# Supplementary Note: Computed Mutational Analysis of a Minibinder Against a Molybdenum Cofactor Carrier

The target was the molybdenum cofactor carrier from a Rhodospirillaceae bacterium, possibly one domain of it.

Target sequence: MSSEPDSYVIDKIVSGGQTGVDRAALDAALRLGIECGGWCPLGRWAEDGEIAEHYPLQETESPDPAERTSLNVSESDGTLVLADEGLDDGSMLTVELAQKLGKSCLIFDFQGKGHVSDVRDWIVRDEVKILNVAGGRESTSPGIYELSIGFLTELFGSLKS

Starting 84-residue minibinder: LDMEEIEERVAEFAKEEAERRSGRSYKVRSVVPILNGNEPNKLRFYVFLEEEDNEDDTITAYRIVFDEDSEELYIEEVREIKVQ

This is the structural model for those sequences.
């Protein structure tokens, strides 16, 4: 039992701050004391309103979500995409962008047979230190925040060193 | 077959299907394996295609299954996505 702050295999969690998967990633990181951040659109826009100030996100120069997505992918070591019965269009574009940039990317679908340990093994294998988390927003994937917060809390908890 | 050969077959299959269905020419943008733990003898991929004269900034995505036992390919899903 260490008296020092918890140590994790990853250094940082990033997301775009949107509802659903993005928000769950930030909330899980904050709950566990893992550094988090990332890029959000100019104006801190999300579909549920302005992203709360306690989320330590940087604003891009454009209100276009595509700019923050590009920066979050390109400035991370790997992108985890969470889905529930398939990818929405935004998530598909994120996956394709990660591939074109030569960035490691993993799709986890809650309806599949995968497990938290599969994602942890990918993080270790690909030496992902800055993890970008992407996926559906609540309006297109109702309930995905709840699925994601549970999954990510377990995943991040399993990354303690 | 190794993974590189499987990906080449998957890409060509999706490209040929897109061209057959539309009568237009496509190029493969990327092939992305899917890790979601379904059947152990089946591999899944997204193939992202772009029409050669892509004035609409549209990407076509095919979800393809490669059955390792039979070495057959089939389509599970086709979608069109606006880039902008």
């Amino acid at each position: 039992m260490s008296s020092e702050p918890d140590s994790y295999v990853i250094d940082k969690i990033v997301s775009g701050g949107q509802t659903g998967v993005d928000r769950a990633a930030l909330d899980a990181a904050l709950r566990l004391g893992i550094e988090c951040g990332g890029w959000c659109p100019l104006g801190r826009w999300a579909e549920d309103g302005e992203i709360a100030e306690h989320y330590p996100l940087q604003e891009t120069e454009s209100p276009d979500p595509a700019e923050r997505t590009s920066l979050n992918v390109s400035e991370s070591d790997g992108t985890l995409v969470l889905a529930d019965e398939g990818l929405d269009d935004g998530s598909m574009l994120t996956v394709e962008l990660a591939q074109k940039l030569g960035k490691s990317c993993l799709i986890f679908d809650f309806q599949g047979k995968g497990h938290v340990s599969d994602v942890r093994d990918w993080i270790v294998r690909d030496e992902v230190k800055i993890l970008n988390v992407a996926g559906g927003r609540e309006s297109t994937s109702p309930g995905i925040y709840e699925l994601s917060i549970g999954f990510l809390t377990e995943l991040f908890g399993s990354l303690k060193s | 077959l190794d993974m590189e050969e499987i990906e080449e077959r998957v890409a060509e299959f999706a490209k040929e299907e897109a061209e057959r269905r539309s009568g237009r020419s496509y190029k493969v943008r990327s092939v992305v394996p899917i890790l979601n733990g379904n059947e152990p003898n089946k591999l899944r991929f997204y193939v992202f295609l772009e029409e050669e004269d892509n004035e609409d900034d549209t990407i076509t995505a095919y979800r393809i299954v490669f059955d390792e036992d039979s070495e057959e390919l089939y389509i599970e899903e086709v979608r069109e996505i606006k880039v902008q």

The complexes and the binding outcomes described here were all computed; no measured affinity supports them.

## The Arg79 strand and the target's Asp89

The first mutant combined Arg29→Lys, Val31→Ala and Arg79→Tyr, and was predicted to be strongly damaging, so the starting design remained the current lead. In that lead, binder Arg79 formed a salt bridge with target Asp89, hydrogen-bonded through its side chain to the backbone of Leu87 and packed against Met92. Arg29 paired with target Glu96, and the backbone of Val31 hydrogen-bonded to Gln99. The mutant's modelled placement was too uncertain to show replacement contacts. Tyrosine cannot supply the positive charge that faced Asp89, which may have contributed, but the three mutations were not separated.

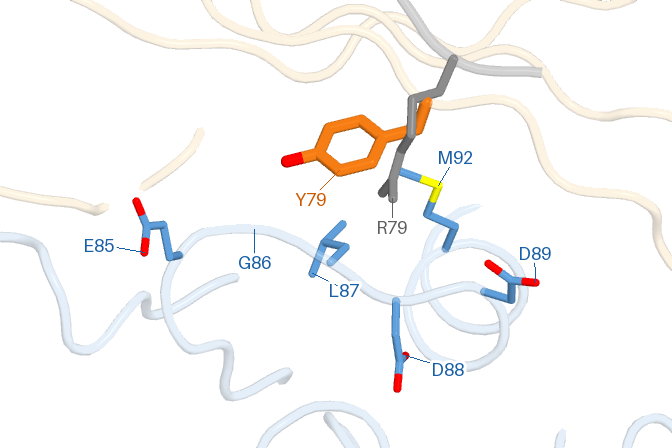
Arg79→Tyr near target residues Leu87, Asp89 and Met92, with the old side chain in gray, the new one in orange and the target's residues in blue. Each close-up shows one of several predicted models, with close polar atoms joined by dashes; the text counts only contacts that most of the models share.

Phe48→Val, Ile59→Trp and Arg79→Tyr were then combined, again with a strongly damaging prediction, and the lead did not change. Binder Phe48 had packed against target Met92, Val95 and Glu96, while Ile59 had made only light contact with Leu93 and Glu96. This model also lacked a reliable placement. The loss of Arg79's charge opposite Asp89 is again a plausible factor, though the smaller Val48 and the bulkier Trp59 could equally have mattered.

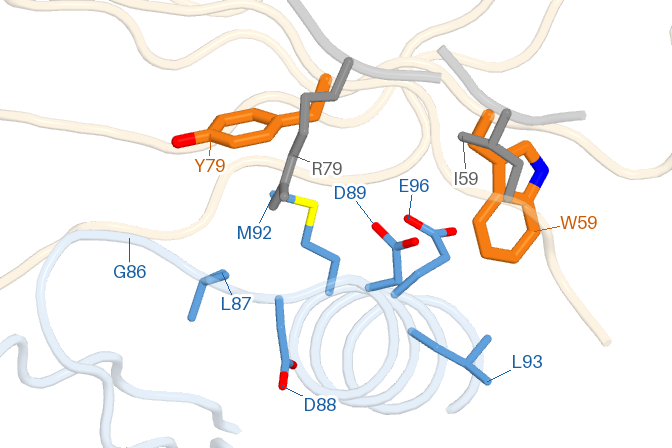
Arg79→Tyr and Ile59→Trp near target residues Asp89, Met92, Leu93 and Glu96.

## The loop facing Gly112 to Gly114

Asn36→Gly, made alone, was predicted to be advantageous, and it became the current lead. Binder Asn36 had lightly touched target Gly112, Lys113 and Gly114; Gly36 kept those light contacts and added one with Asp109. Elsewhere, binder Arg29 no longer sat close to the like-charged Lys100 of the target. Removing a polar side chain may have let the two loops sit together more easily, although such small contact changes explain the gain only in part.

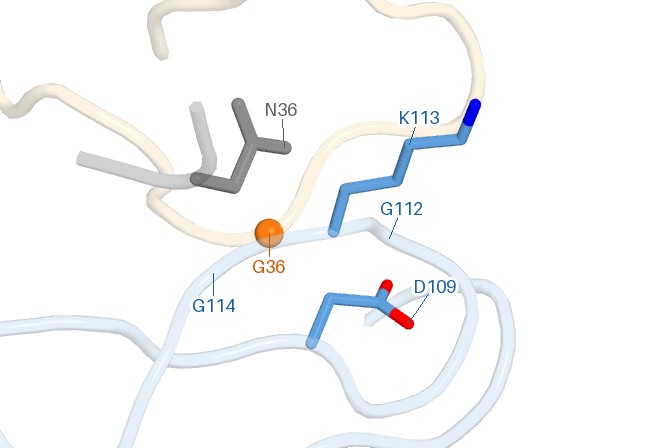
Asn36→Gly beside target residues Asp109, Gly112, Lys113 and Gly114.

## The binder's 32–35 segment and the target strand

The mutant carrying Leu35→Phe, Phe48→His and Ala61→Gly was predicted to be strongly damaging and was not carried forward. In the lead, Leu35 packed against target Leu106 and Phe108, and its backbone hydrogen-bonded with the backbones of Ile107 and Asp109. Phe48 covered Met92, Val95 and Glu96, and Ala61 lightly touched Met92. No dependable pose showed what became of these contacts. Histidine is more polar than phenylalanine and so probably suited Met92 and Val95 less well, but the trio does not reveal which mutation did the harm.

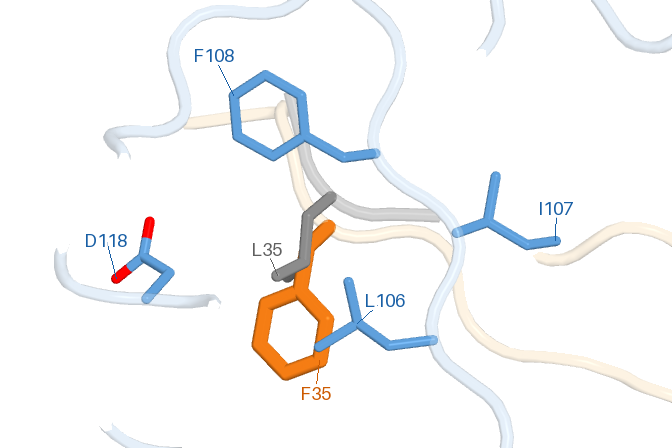
Leu35→Phe near target residues Leu106, Ile107, Phe108 and Asp118.

Val32→Lys on its own was predicted to be tolerated, with essentially no change, and the lead stayed as it was. Val32 had packed against target Val95, Gln99 and Ile107. Lys32 gave up that packing, and its side chain instead hydrogen-bonded to the backbone of Cys105. Binder Tyr46 also gained a hydrogen bond to the backbone of Leu87, and Ala61 and Arg79 packed more closely on Met92 and Asp88. The new polar contacts may have offset the lost apolar ones.

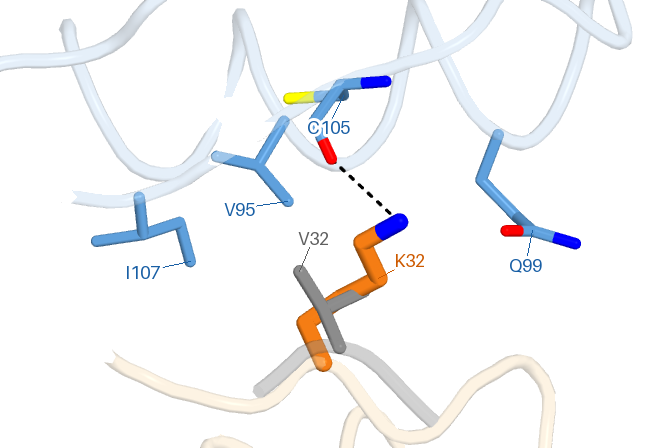
Val32→Lys near target residues Val95, Gln99, Cys105 and Ile107.

Val32→Lys returned together with Leu35→Val and Pro40→Gly, and this mutant was predicted to be strongly advantageous; all three mutations entered the current lead. Lys32 hydrogen-bonded to the backbone of Cys105 and packed on Ile107. Val35 preserved Leu35's packing and backbone hydrogen bonds while adding contact with Asp118, whereas Gly40 lost Pro40's light touch on Lys113. Since Val32→Lys alone had changed little, the gain probably came from the other two mutations or from the combination. The contacts do not decide between them.

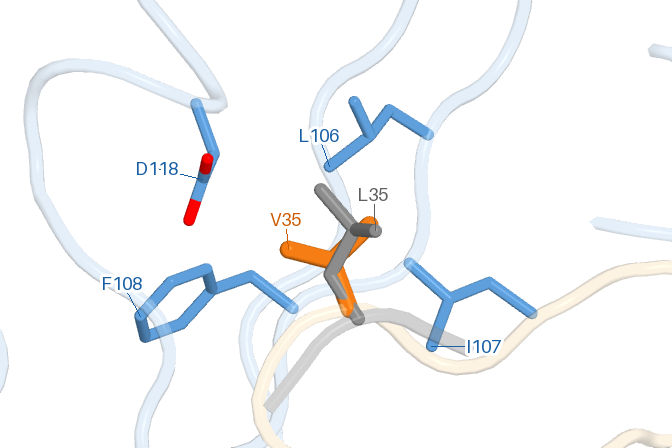
Leu35→Val near target residues Leu106, Ile107, Phe108 and Asp118.

Ile34→Val was predicted to be tolerated, leaving the lead in place. Ile34 had lightly touched target Ile107 and Asp109; Val34 packed more firmly on Ile107. Against that, binder Phe48 lost its packing on Met92 and Ile81 lost its packing on Asp89. Both side chains are apolar, which fits the small effect.

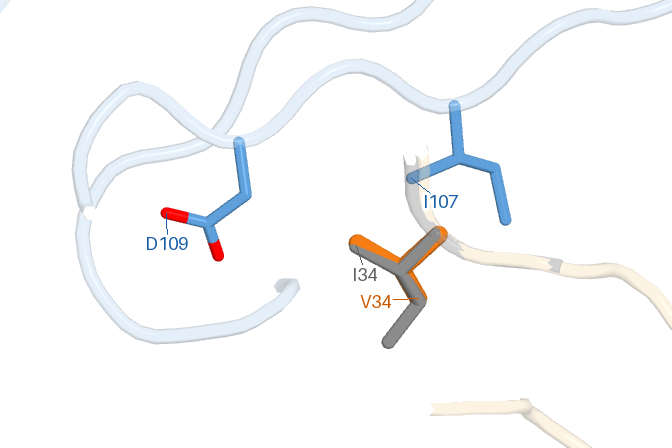
Ile34→Val beside target residues Ile107 and Asp109.

Ile34→Pro, Val35→Phe and Arg63→Glu together were predicted to be strongly damaging, and the lead was kept. Val35 had packed on target Leu106, Phe108 and Asp118 with its backbone bonded to Ile107 and Asp109, and Arg63 had lightly touched Glu85 and Gly86. The modelled pose was too unsure to trace any of these. Glu63 would have placed a negative charge near Glu85, a likely source of repulsion, but its share of the damage cannot be told from that of the other two.

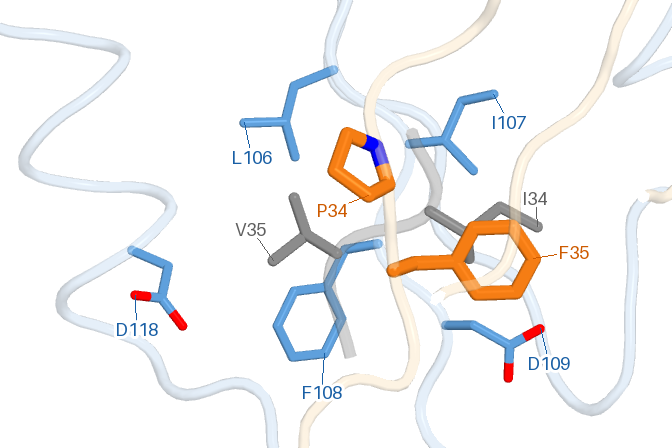
Val35→Phe and Ile34→Pro, laid onto the earlier design's pose, near target residues Leu106, Ile107, Phe108, Asp109 and Asp118.

Next came Lys32→Val, Val35→Leu and Ala61→Val, a mutant predicted to be tolerated but not adopted. Val32 exchanged the hydrogen bond to Cys105 for packing on target Val95, Gln99 and Ile107. Leu35 held every contact of Val35, and Val61 still packed on Met92. Around them, several binder contacts with Glu96 and Met92 shifted. The near-neutral result is consistent with the apolar character kept at positions 35 and 61.

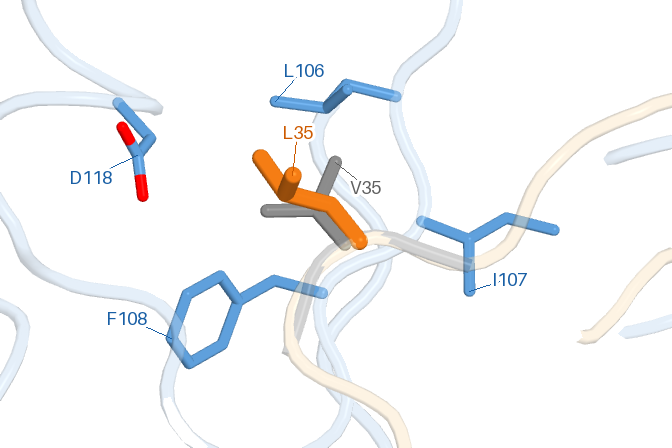
Val35→Leu near target residues Leu106, Ile107, Phe108 and Asp118.

## Arg29 and the target's Glu96

Arg29→Tyr, Val35→Ile and Ile81→Leu were predicted to be damaging as a set, and the lead was unchanged. Binder Arg29 had held a salt bridge with target Glu96; Tyr29 kept a hydrogen bond to Glu96 and packed on it and on Lys100. Ile35 and Leu81 reproduced the contacts of the residues they replaced. The lost charge pairing at position 29 is therefore a reasonable suspect, though no mutant tested it alone.

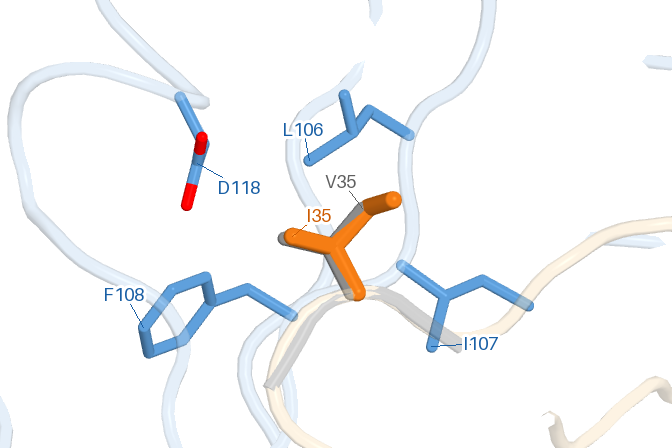
Val35→Ile near target residues Leu106, Ile107, Phe108 and Asp118.

## The loop at binder position 39

Leu1→Met, Glu39→Tyr and Ala61→Val were predicted to be advantageous together, and all three passed into the current lead. Position 1 made no steady contact with the target before or after. Glu39 had made none either, but Tyr39 packed on Gly112. Val61 packed on Met92 as Ala61 had. Tyr39's new contact may account for some of the gain, yet the mutations were not tested singly.

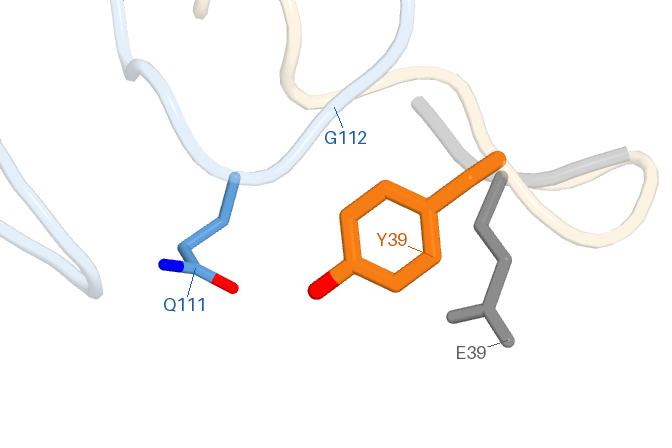
Glu39→Tyr beside target residues Gln111 and Gly112.

## Position 79 with a shorter basic side chain

Arg79→Lys was predicted to be tolerated, and the lead kept its arginine. Lys79 lost the hydrogen bond to the backbone of target Leu87 and the packing on Asp88, but retained the salt bridge with Asp89 and the packing on Met92. The retained positive charge probably explains why so little changed.

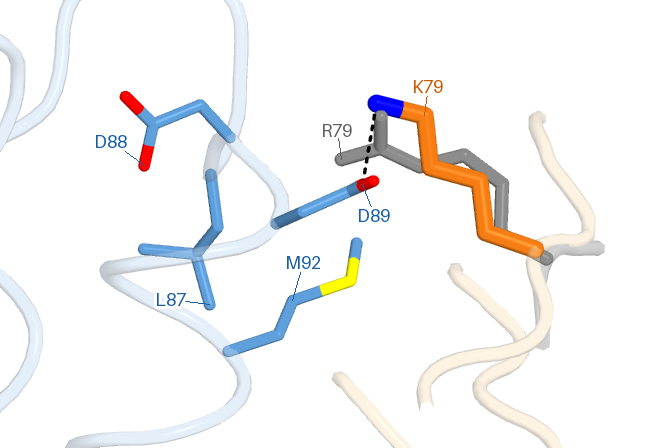
Arg79→Lys near target residues Leu87, Asp88, Asp89 and Met92.

Ile34→Val, Ile59→Val and Ile75→Val were likewise predicted to be tolerated as a group, with no change of lead. Val34 packed on target Ile107, Val59 packed on Glu96 as Ile59 had, and position 75 had no steady contact in either form. The backbone hydrogen bond from Arg29 to Gln99 was lost. All three swaps kept an apolar side chain, in line with the small effect.

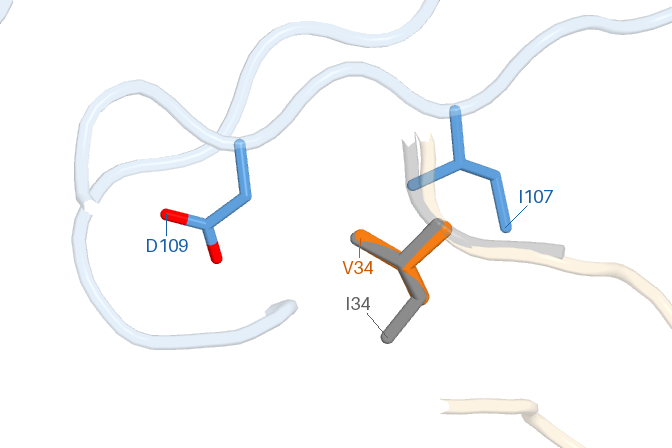
Ile34→Val beside target residues Ile107 and Asp109.

With Ile59→Val, Asp69→Glu and Arg79→Lys, the prediction was once more that the mutant was tolerated, and the lead stood. Val59 still packed on target Glu96, position 69 stayed clear of the target, and Lys79 again held Asp89 and Met92 without the Leu87 hydrogen bond. Binder Tyr46 lost its packing on Met92. Charge was conserved at both 69 and 79, which fits the result.

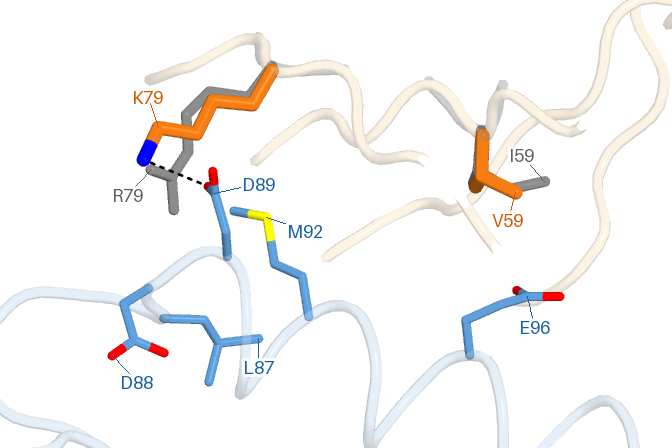
Arg79→Lys and Ile59→Val near target residues Leu87, Asp89, Met92 and Glu96.

## Phe48 on the target helix

Ile34→Ser, Asn38→Arg and Phe48→Ile were predicted to be strongly damaging in combination, and were not carried forward. Phe48 had packed on target Met92, Val95 and Glu96; Ile48 kept only Glu96. Ser34 retained light contact with Ile107 and Asp109, Arg38 lightly touched Gly112 and Lys113, and Lys32 lost its packing on Cys105. The missing aromatic ring is a likely contributor, although the other two mutations may also have weighed in.

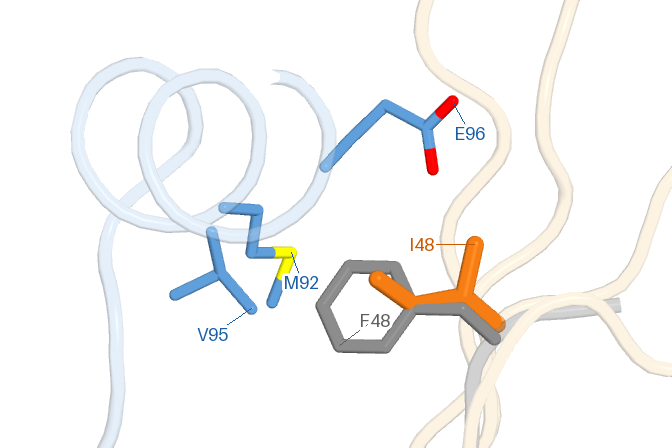
Phe48→Ile near target residues Met92, Val95 and Glu96.

## The overall best design

The best design overall was the lead that carried Leu1→Met, Val32→Lys, Leu35→Val, Asn36→Gly, Glu39→Tyr, Pro40→Gly and Ala61→Val. It was predicted to bind far better than the starting design.

Final design: MDMEEIEERVAEFAKEEAERRSGRSYKVRSVKPIVGGNYGNKLRFYVFLEEEDNEDDTITVYRIVFDEDSEELYIEEVREIKVQ

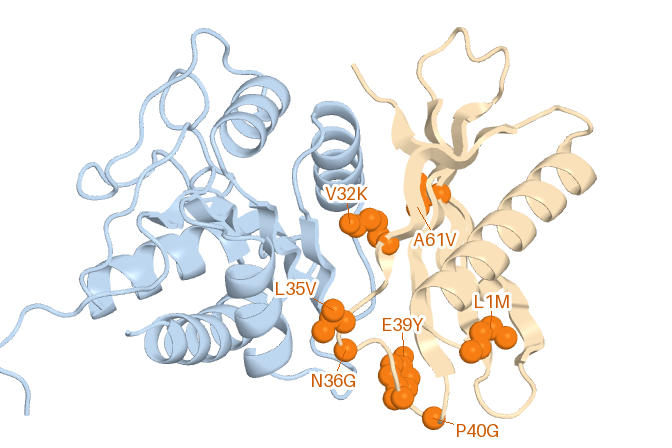
The whole final complex, with the target in pale blue, the binder in pale orange and the side chains that differ from the start shown as orange spheres.

## What this target wants from a binder

The predictions favor a basic residue at binder position 79, facing target Asp89: lysine served about as well as arginine, while both mutants with tyrosine fared badly in company with other changes. Arginine at 29, paired with Glu96, is also worth keeping, though its replacements were never tested alone.

Position 48 appears to need phenylalanine against Met92 and Val95. Valine, histidine and isoleucine each appeared only in strongly damaging combinations. Position 35 suits valine or leucine against Leu106 and Phe108; phenylalanine is best avoided, and isoleucine remains unresolved. Position 34 accepted isoleucine or valine, whereas proline and serine occurred only in damaging sets. Position 32 is flexible, since valine's packing and lysine's hydrogen bond to Cys105 gave similar predictions.

Near Gly112, glycine at 36 has the clearest support, having been tested alone. Tyrosine at 39 and glycine at 40 came with gains but were never isolated. Small apolar residues suit position 61, and isoleucine or valine suits 59. A negative charge at 63, near Glu85, is a sensible thing to avoid, though that too rests on a combined mutant.